# Shaping a minibinder for bacterial uridine kinase

The target is a bacterial uridine kinase.

Target sequence: MDVVDEVAGRIPASRDGACLRVGVDGPDGSGKTFFAERLAGAVRALGRPVVRVSIDDFHNVREVRYRQGRTSPRGFWEDSYNYERFRADVLEPFGPGGSRRYRTAAHDLATDEVLYPDRQEAAPGTVLIVDGLFLHRDEIGQVWDLSVFLDVPFRETARRMAERDGTEPDPDHPSMRRYVEAQRRYFATCSPQRRADILIDNADFGAPRIVGG

Starting minibinder sequence: SDLLKKKPDLEFKKENYIFFYYKEEKTLGAFNLKTGYISFLKLQNKYSPEKMKKILEDDDKMEDLIDKIFN

The predicted pose of the binder on its target:
Amino acid sequence: MDVVDEVAGRIPASRDGACLRVGVDGPDGSGKTFFAERLAGAVRALGRPVVRVSIDDFHNVREVRYRQGRTSPRGFWEDSYNYERFRADVLEPFGPGGSRRYRTAAHDLATDEVLYPDRQEAAPGTVLIVDGLFLHRDEIGQVWDLSVFLDVPFRETARRMAERDGTEPDPDHPSMRRYVEAQRRYFATCSPQRRADILIDNADFGAPRIVGG
Amino acid sequence: SDLLKKKPDLEFKKENYIFFYYKEEKTLGAFNLKTGYISFLKLQNKYSPEKMKKILEDDDKMEDLIDKIFN
């Protein structure tokens, strides 16, 4: 059985038209977006409506994101995302008693502009699938009806990034510090591998394996 | 995928990258000349090719886009 199909089957059934919130978490280079798109396809194939959101469409503007320095791991952890807008535009509408009136973005990365797109309305019983960094942090809360963490060793993610964009392949090299140290802080404070409902070994994007949950 | 067979609305070379912009698909691709890797990013909006070029000419905005194209 394909792992993506198994995960899709584990998403709870809707009761009384309630939407479901699914989180796909993992470090940069872990294949979060690819996995989330495949999952959306599998869920739709089961006849369930899906709304896809990436937390990357909810960045803070550059002035805020880089306030603590361009390479700061602490800044990356604290300042990257607009959680107020993510909560109001995405999490609450799809949550218990939610309006199902949502927005998929708060920020345009190409222009660095704050966005207020028109709200869309989701069908009752829609499965929201979010991919992004840090989805199990305390500030988001216990909002996921099902969550996945894509477990890829930092050496492998650093190597993939170096192969694609010429960065240093050693995860402990200073040029990688921003990404790796922020992820180490996340692991130390939130234990996302333990908090996620399903732990997936995604070292090979073509052959994911459930290894926990 | 099939986008590589289409003529882009903008092809723009800067530093180690060749960018390919497809307005109707809201897609920006980049080829990394140093590594040979190519990847694509879905954008929030349709921009004119002229606006996309100005965005890519801004080093800070280009760097943010590169990070997401290849991340």

Every structure and binding outcome here is a computer prediction, with nothing measured at the bench.

## The first helix

Round one changes the binder's Ile55 to Leu, which is expected to reduce affinity. Ile55 sits in the first helix and rests against the target's Ala110. With leucine there, no reliable bound arrangement emerges. The two side chains are equal in size but branch at different points, so shape may matter here as well as hydrophobicity. The starting design remains the current lead.

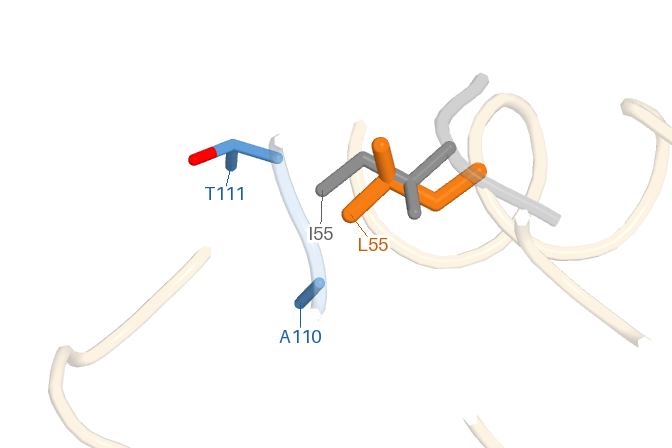
Ile55 to Leu beside the target's Ala110 and Thr111, with the old side chain in gray, the new one in orange and target residues in blue. Here and below, any dashes link polar atoms that lie close in one sampled model; the discussion ignores those that don't recur across predictions.

## The binder's loop and second helix

Round two pairs Asn45 to Gln with Asp67 to Glu, and the combination is expected to enhance affinity greatly. Each change adds one methylene group while keeping the chemistry at the tip. In the binder's loop, Gln45 hydrogen bonds to the target's Asp108, just as Asn45 does. In the second helix, Asp67 only grazes the target's Arg178 and Tyr179, whereas Glu67 forms a salt bridge with the first and a hydrogen bond with the second.

Elsewhere, the binder's Gln44 and Tyr47 settle against the target's Asp108, and its Asp64 gains a salt bridge to the target's Arg70. The binder's Thr35 loses a hydrogen bond to the backbone of the target's Glu163. Glutamate's longer reach is a plausible source of the gain, but the two changes arrive together and neither can take the credit alone. Both are carried forward in the current lead.

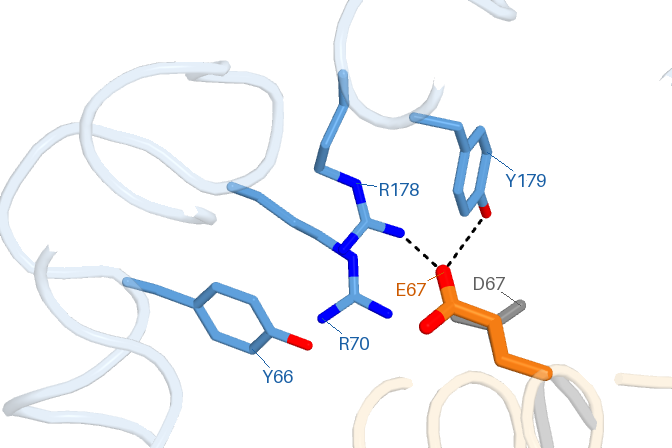
Asp67 to Glu, with the target's Tyr66, Arg70, Arg178 and Tyr179.

In round three, Gln44 to Pro is expected to leave affinity about the same. This binder loop residue lies against the target's Asp108 and Leu115 and hydrogen bonds to its Asp57. Proline keeps the packing and gives up the bond. Among other shifts, the binder's Asn32 gains a hydrogen bond to the target's Asp165, while its Lys61 loses touch with the target's Thr111. The bond to Asp57 may be worth little, or the adjustments may offset its loss. The current lead keeps Gln44.

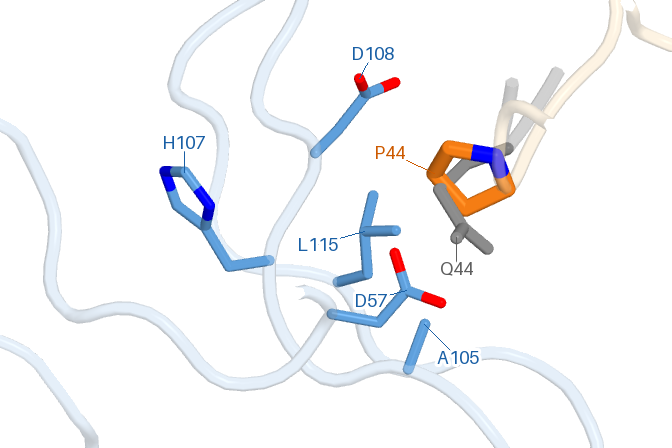
Gln44 to Pro among the target's Asp57, Ala105, His107, Asp108 and Leu115.

Round four takes Lys68 to Tyr, a change expected to reduce affinity. Near the end of the binder's second helix, Lys68 lies along the target's Asp56, His59 and Leu109 and forms a salt bridge with Asp56. Tyrosine touches the same residues and adds a hydrogen bond to His59, but it has no positive charge. A neutral hydrogen bond seems a poor trade for an ion pair at this acidic spot, and the change is dropped.

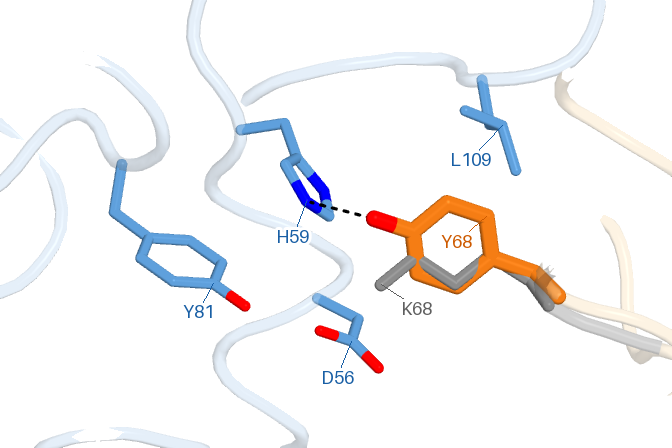
Lys68 to Tyr, with the target's Asp56, His59, Tyr81 and Leu109.

## The strands and their neighbors at the interface

Ser39 to Asp and Tyr47 to His make up round five, and together they are expected to reduce affinity sharply. Ser39, on the binder's fourth strand, has no consistent partner on the target. Tyr47, in the loop that follows, hydrogen bonds to the target's Asp108 and leans on both that residue and Ala110.

The variant cannot be placed on the target with confidence, so there are no new contacts to examine. The shorter histidine might fail to reach Asp108, or the added negative charge might be unwelcome. Neither change is kept.

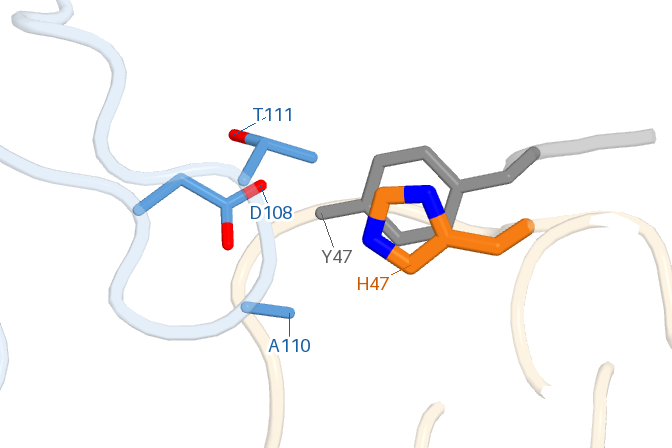
Tyr47 to His near the target's Asp108, Ala110 and Thr111.

Round six combines Asn32 to Ser with Asp60 to Gly, and a large reduction in affinity is expected. Asn32, on the binder's third strand, only brushes the target's Arg164, Asp165 and Gly166. Asp60, in the second helix, holds the target's Arg62 through a salt bridge, packing and a hydrogen bond from its own backbone.

No convincing complex is predicted for the pair. Glycine removes the charge and tends to loosen helices, which could explain the result, though the serine may contribute too. The current lead stands.

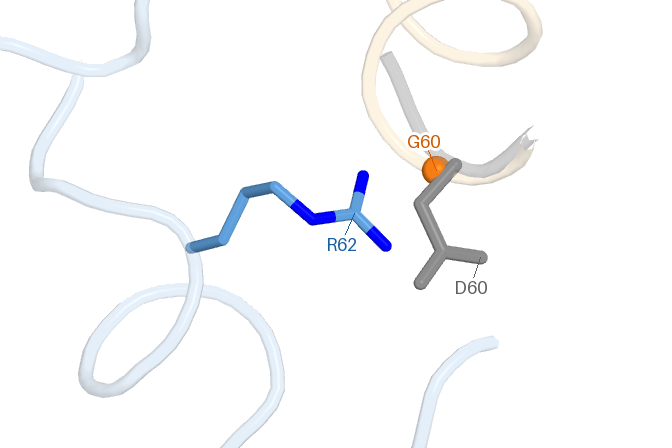
Asp60 to Gly opposite the target's Arg62.

## Around the target's arginines

Round seven changes Asp64 to Gln, which is expected to reduce affinity greatly. From the binder's second helix, Asp64 forms salt bridges with the target's Arg62, Arg65 and Arg70, hydrogen bonds to Tyr66 and touches Leu109. The glutamine variant finds no dependable binding position. An amide can still make hydrogen bonds, but it cannot balance a cluster of positive charges, and this one is also longer. The lost charge is the likeliest cause, and Asp64 stays.

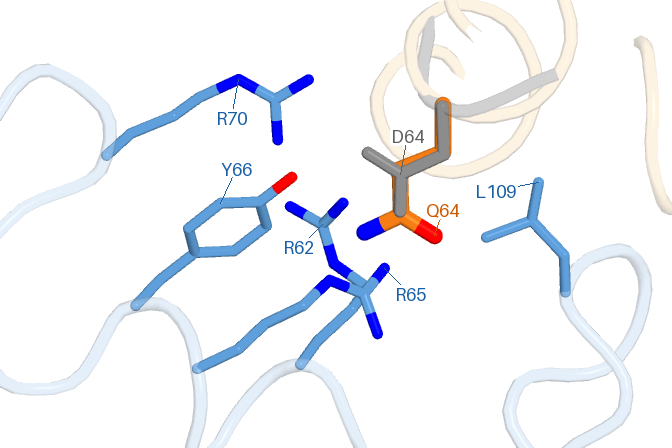
Asp64 to Gln, overlaid on the earlier design's bound position, with the target's Arg62, Arg65, Tyr66, Arg70 and Leu109.

In round eight, Lys61 to Ile and Asp64 to Val are together expected to reduce affinity by a wide margin. The binder's Lys61 rests on the target's Thr111, one helical turn from Asp64 and its arginine partners. With both replaced, the binder's placement becomes uncertain. Valine offers the arginines no charge, and both new residues branch close to the backbone, which helices tend to disfavor. The previous round suggests that losing Asp64 could be enough by itself. Both changes are set aside.

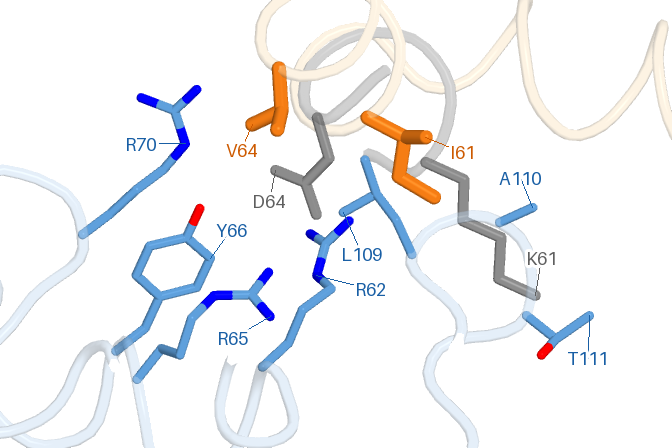
Lys61 to Ile and Asp64 to Val, with the target's Arg62, Arg65, Tyr66, Arg70 and Leu109 through Thr111.

Round nine tries Asp60 to Tyr, and the expected reduction in affinity is large. The binder's Tyr60 still touches the target's Arg62 and keeps the backbone hydrogen bond to it, but the salt bridge is gone. The binder's Tyr47 also loses its packing against the target's Asp108. With so much else preserved, the result suggests that charge is the main thing the side chain at position 60 supplies. The current lead retains aspartate.

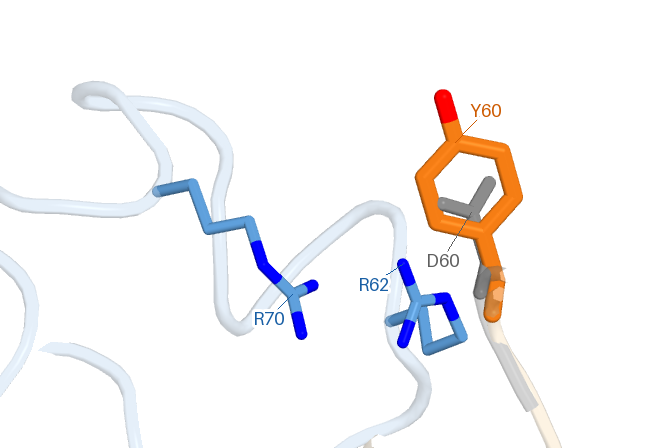
Asp60 to Tyr beside the target's Arg62 and Arg70.

## Along the target's Asp108 to Thr111 loop and beside it

Lys61 to Phe, in round ten, is expected to reduce affinity. Where the binder's lysine touches the target's Thr111, the phenyl ring lies against Leu109 and Ala110, and the binder's Leu65 loses its contact with both. The binder's Tyr47 also stops packing against Asp108, although its Phe70 gains a backbone hydrogen bond to the target's Arg164. The ring appears to compete for a surface that Leu65 already covers. Lys61 remains.

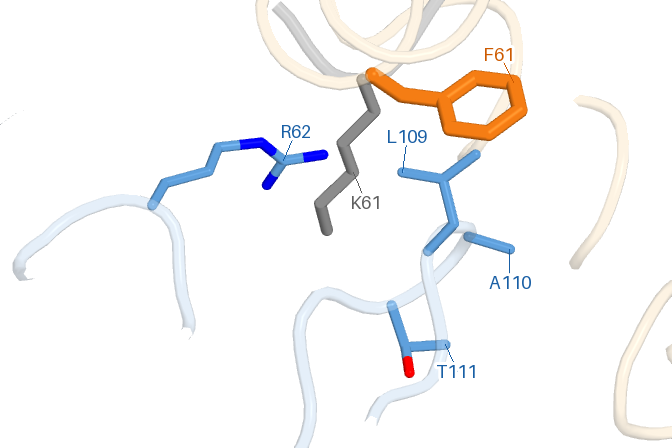
Lys61 to Phe, with the target's Arg62, Leu109, Ala110 and Thr111.

Round eleven joins Tyr37 to Lys with Tyr47 to His, a pairing expected to reduce affinity steeply. Tyr37, on the binder's fourth strand, lies against the target's Arg164, while Tyr47 engages the target's Asp108 and Ala110. The variant yields no trustworthy complex. A lysine next to Arg164 could be repelled. His47 also appears in round five, which casts suspicion on it, but it is never tested alone. The current lead keeps both tyrosines.

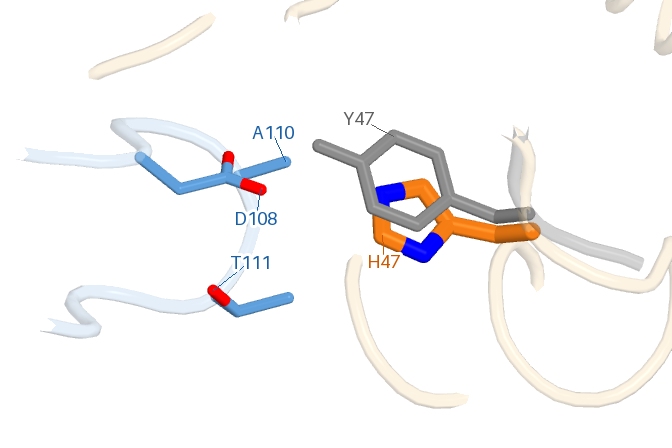
Tyr47 to His, shown with the target's Asp108, Ala110 and Thr111.

Round twelve changes Asp60 to Leu, which is expected to reduce affinity greatly. Like tyrosine, leucine preserves the packing and backbone hydrogen bond with the target's Arg62 while losing the salt bridge. The binder's Asp64 also lets go of the target's Tyr66 and Arg70, and its Tyr47 no longer presses on Asp108. An aromatic and an aliphatic replacement now point the same way, strengthening the inference that this position needs its negative charge. Asp60 stays.

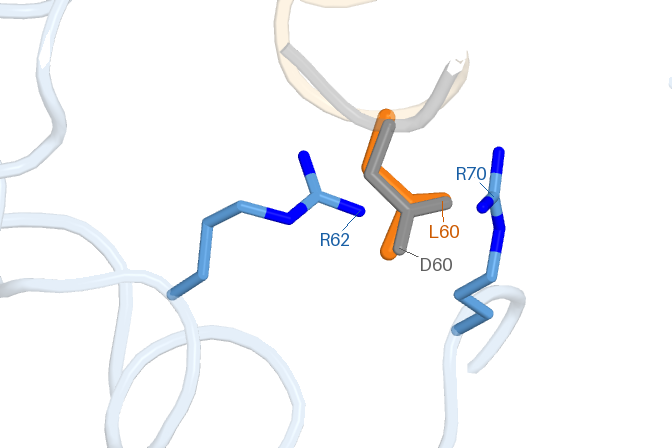
Asp60 to Leu next to the target's Arg62 and Arg70.

For round thirteen, Leu65 to Val brings a large expected reduction in affinity. Leu65 extends from the binder's second helix to the target's Leu109 and Ala110, and with valine no clear binding arrangement is predicted. Valine is also hydrophobic, but it is shorter and less suited to a helix, so it may fail to reach this patch or may disturb its neighbors. The change is discarded.

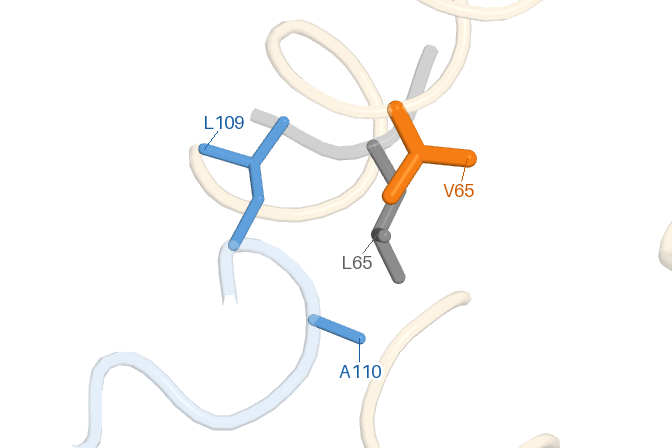
Leu65 to Val facing the target's Leu109 and Ala110.

## Near the target's Asp56 and Asp57

Round fourteen changes Lys68 to Arg, which is expected to enhance affinity. The binder's lysine forms a salt bridge with the target's Asp56. Arginine instead pairs with Asp57, hydrogen bonds to His59 and to the backbone of Asp56, and still lies against Asp56 and Leu109.

The comparison with round four is useful. Tyrosine gains a bond to His59 at the cost of the charge, whereas arginine's broad guanidinium group supplies both, which probably explains their opposite outcomes. Arg68 joins the current lead.

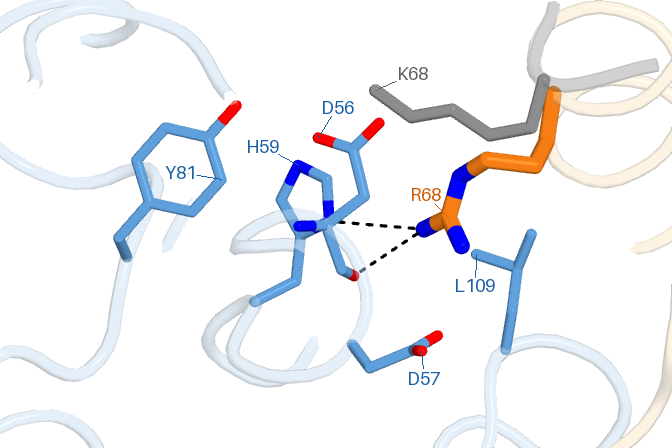
Lys68 to Arg among the target's Asp56, Asp57, His59, Tyr81 and Leu109.

Round fifteen combines Gln44 to Pro with Lys61 to Leu, and the pair is expected to reduce affinity sharply. The binder's Pro44 again keeps its packing on the target's Asp108 and Leu115 while losing the hydrogen bond to Asp57. Leu61 touches the target's Ala110 in place of Thr111. Hydrogen bonds also disappear between the binder's Arg68 and the target's His59, and between the binder's Asn71 and the target's Asp28.

Proline alone is roughly neutral in round three, which makes Leu61 a suspect. That round has lysine at position 68, however, so proline could behave differently here. Neither change is adopted.

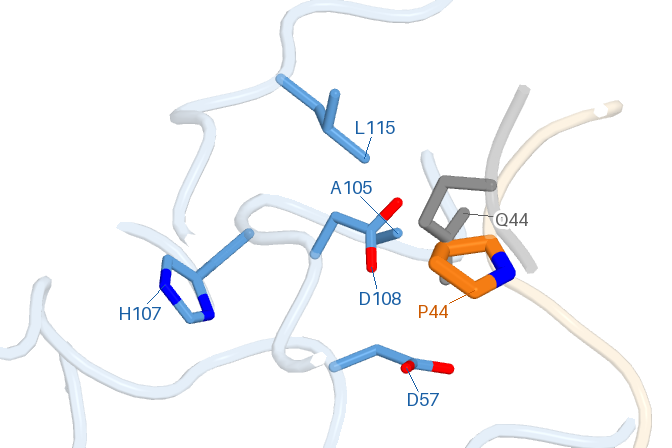
Gln44 to Pro, with the target's Asp57, Ala105, His107, Asp108 and Leu115.

## The whole interface

The best design is the one from round fourteen. It carries Asn45 to Gln, Asp67 to Glu and Lys68 to Arg, which together are expected to enhance affinity greatly over the start.

Final sequence: SDLLKKKPDLEFKKENYIFFYYKEEKTLGAFNLKTGYISFLKLQQKYSPEKMKKILEDDDKMEDLIERIFN

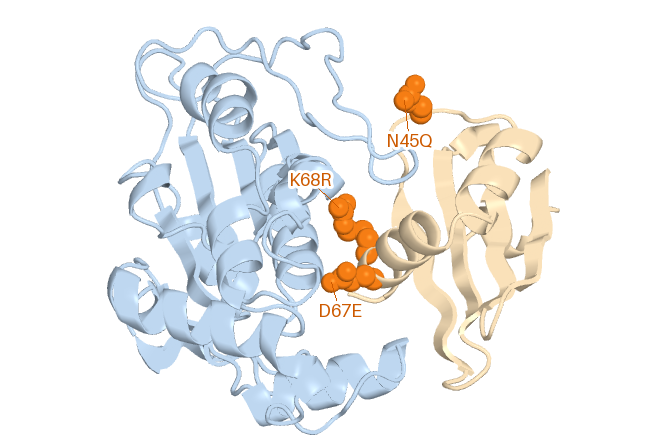
The final complex, with the target in pale blue, the binder in pale orange and the changed side chains Gln45, Glu67 and Arg68 as orange spheres.

The predictions favor a helix that presents acidic side chains to the target's arginines. The binder's Asp60 pairs with the target's Arg62, and Asp64 engages Arg62, Arg65 and Tyr66. The binder's Glu63 and Glu67 both pair with Arg70 in the final model, so Glu67's earlier link to Arg178 is not a fixed feature. At binder position 68 the preferred charge reverses, with arginine the best of the residues tried against the target's Asp56, Asp57 and His59.

Along the target's Asp108 to Thr111 loop, the predictions favor closely fitted hydrophobic side chains at the binder's Ile55 and Leu65, with Lys61 alongside and Gln45 and Tyr47 hydrogen bonding to Asp108. The binder's Tyr37 and Phe70 cover the target's Arg164, though their individual importance is untested.

The modelled outcomes argue against removing the charge at binder positions 60, 64 or 68, placing a hydrophobic residue at 61, and assuming that similar hydrophobic residues are interchangeable at 55 or 65. Histidine at 47 also looks risky, although that evidence comes only from paired changes.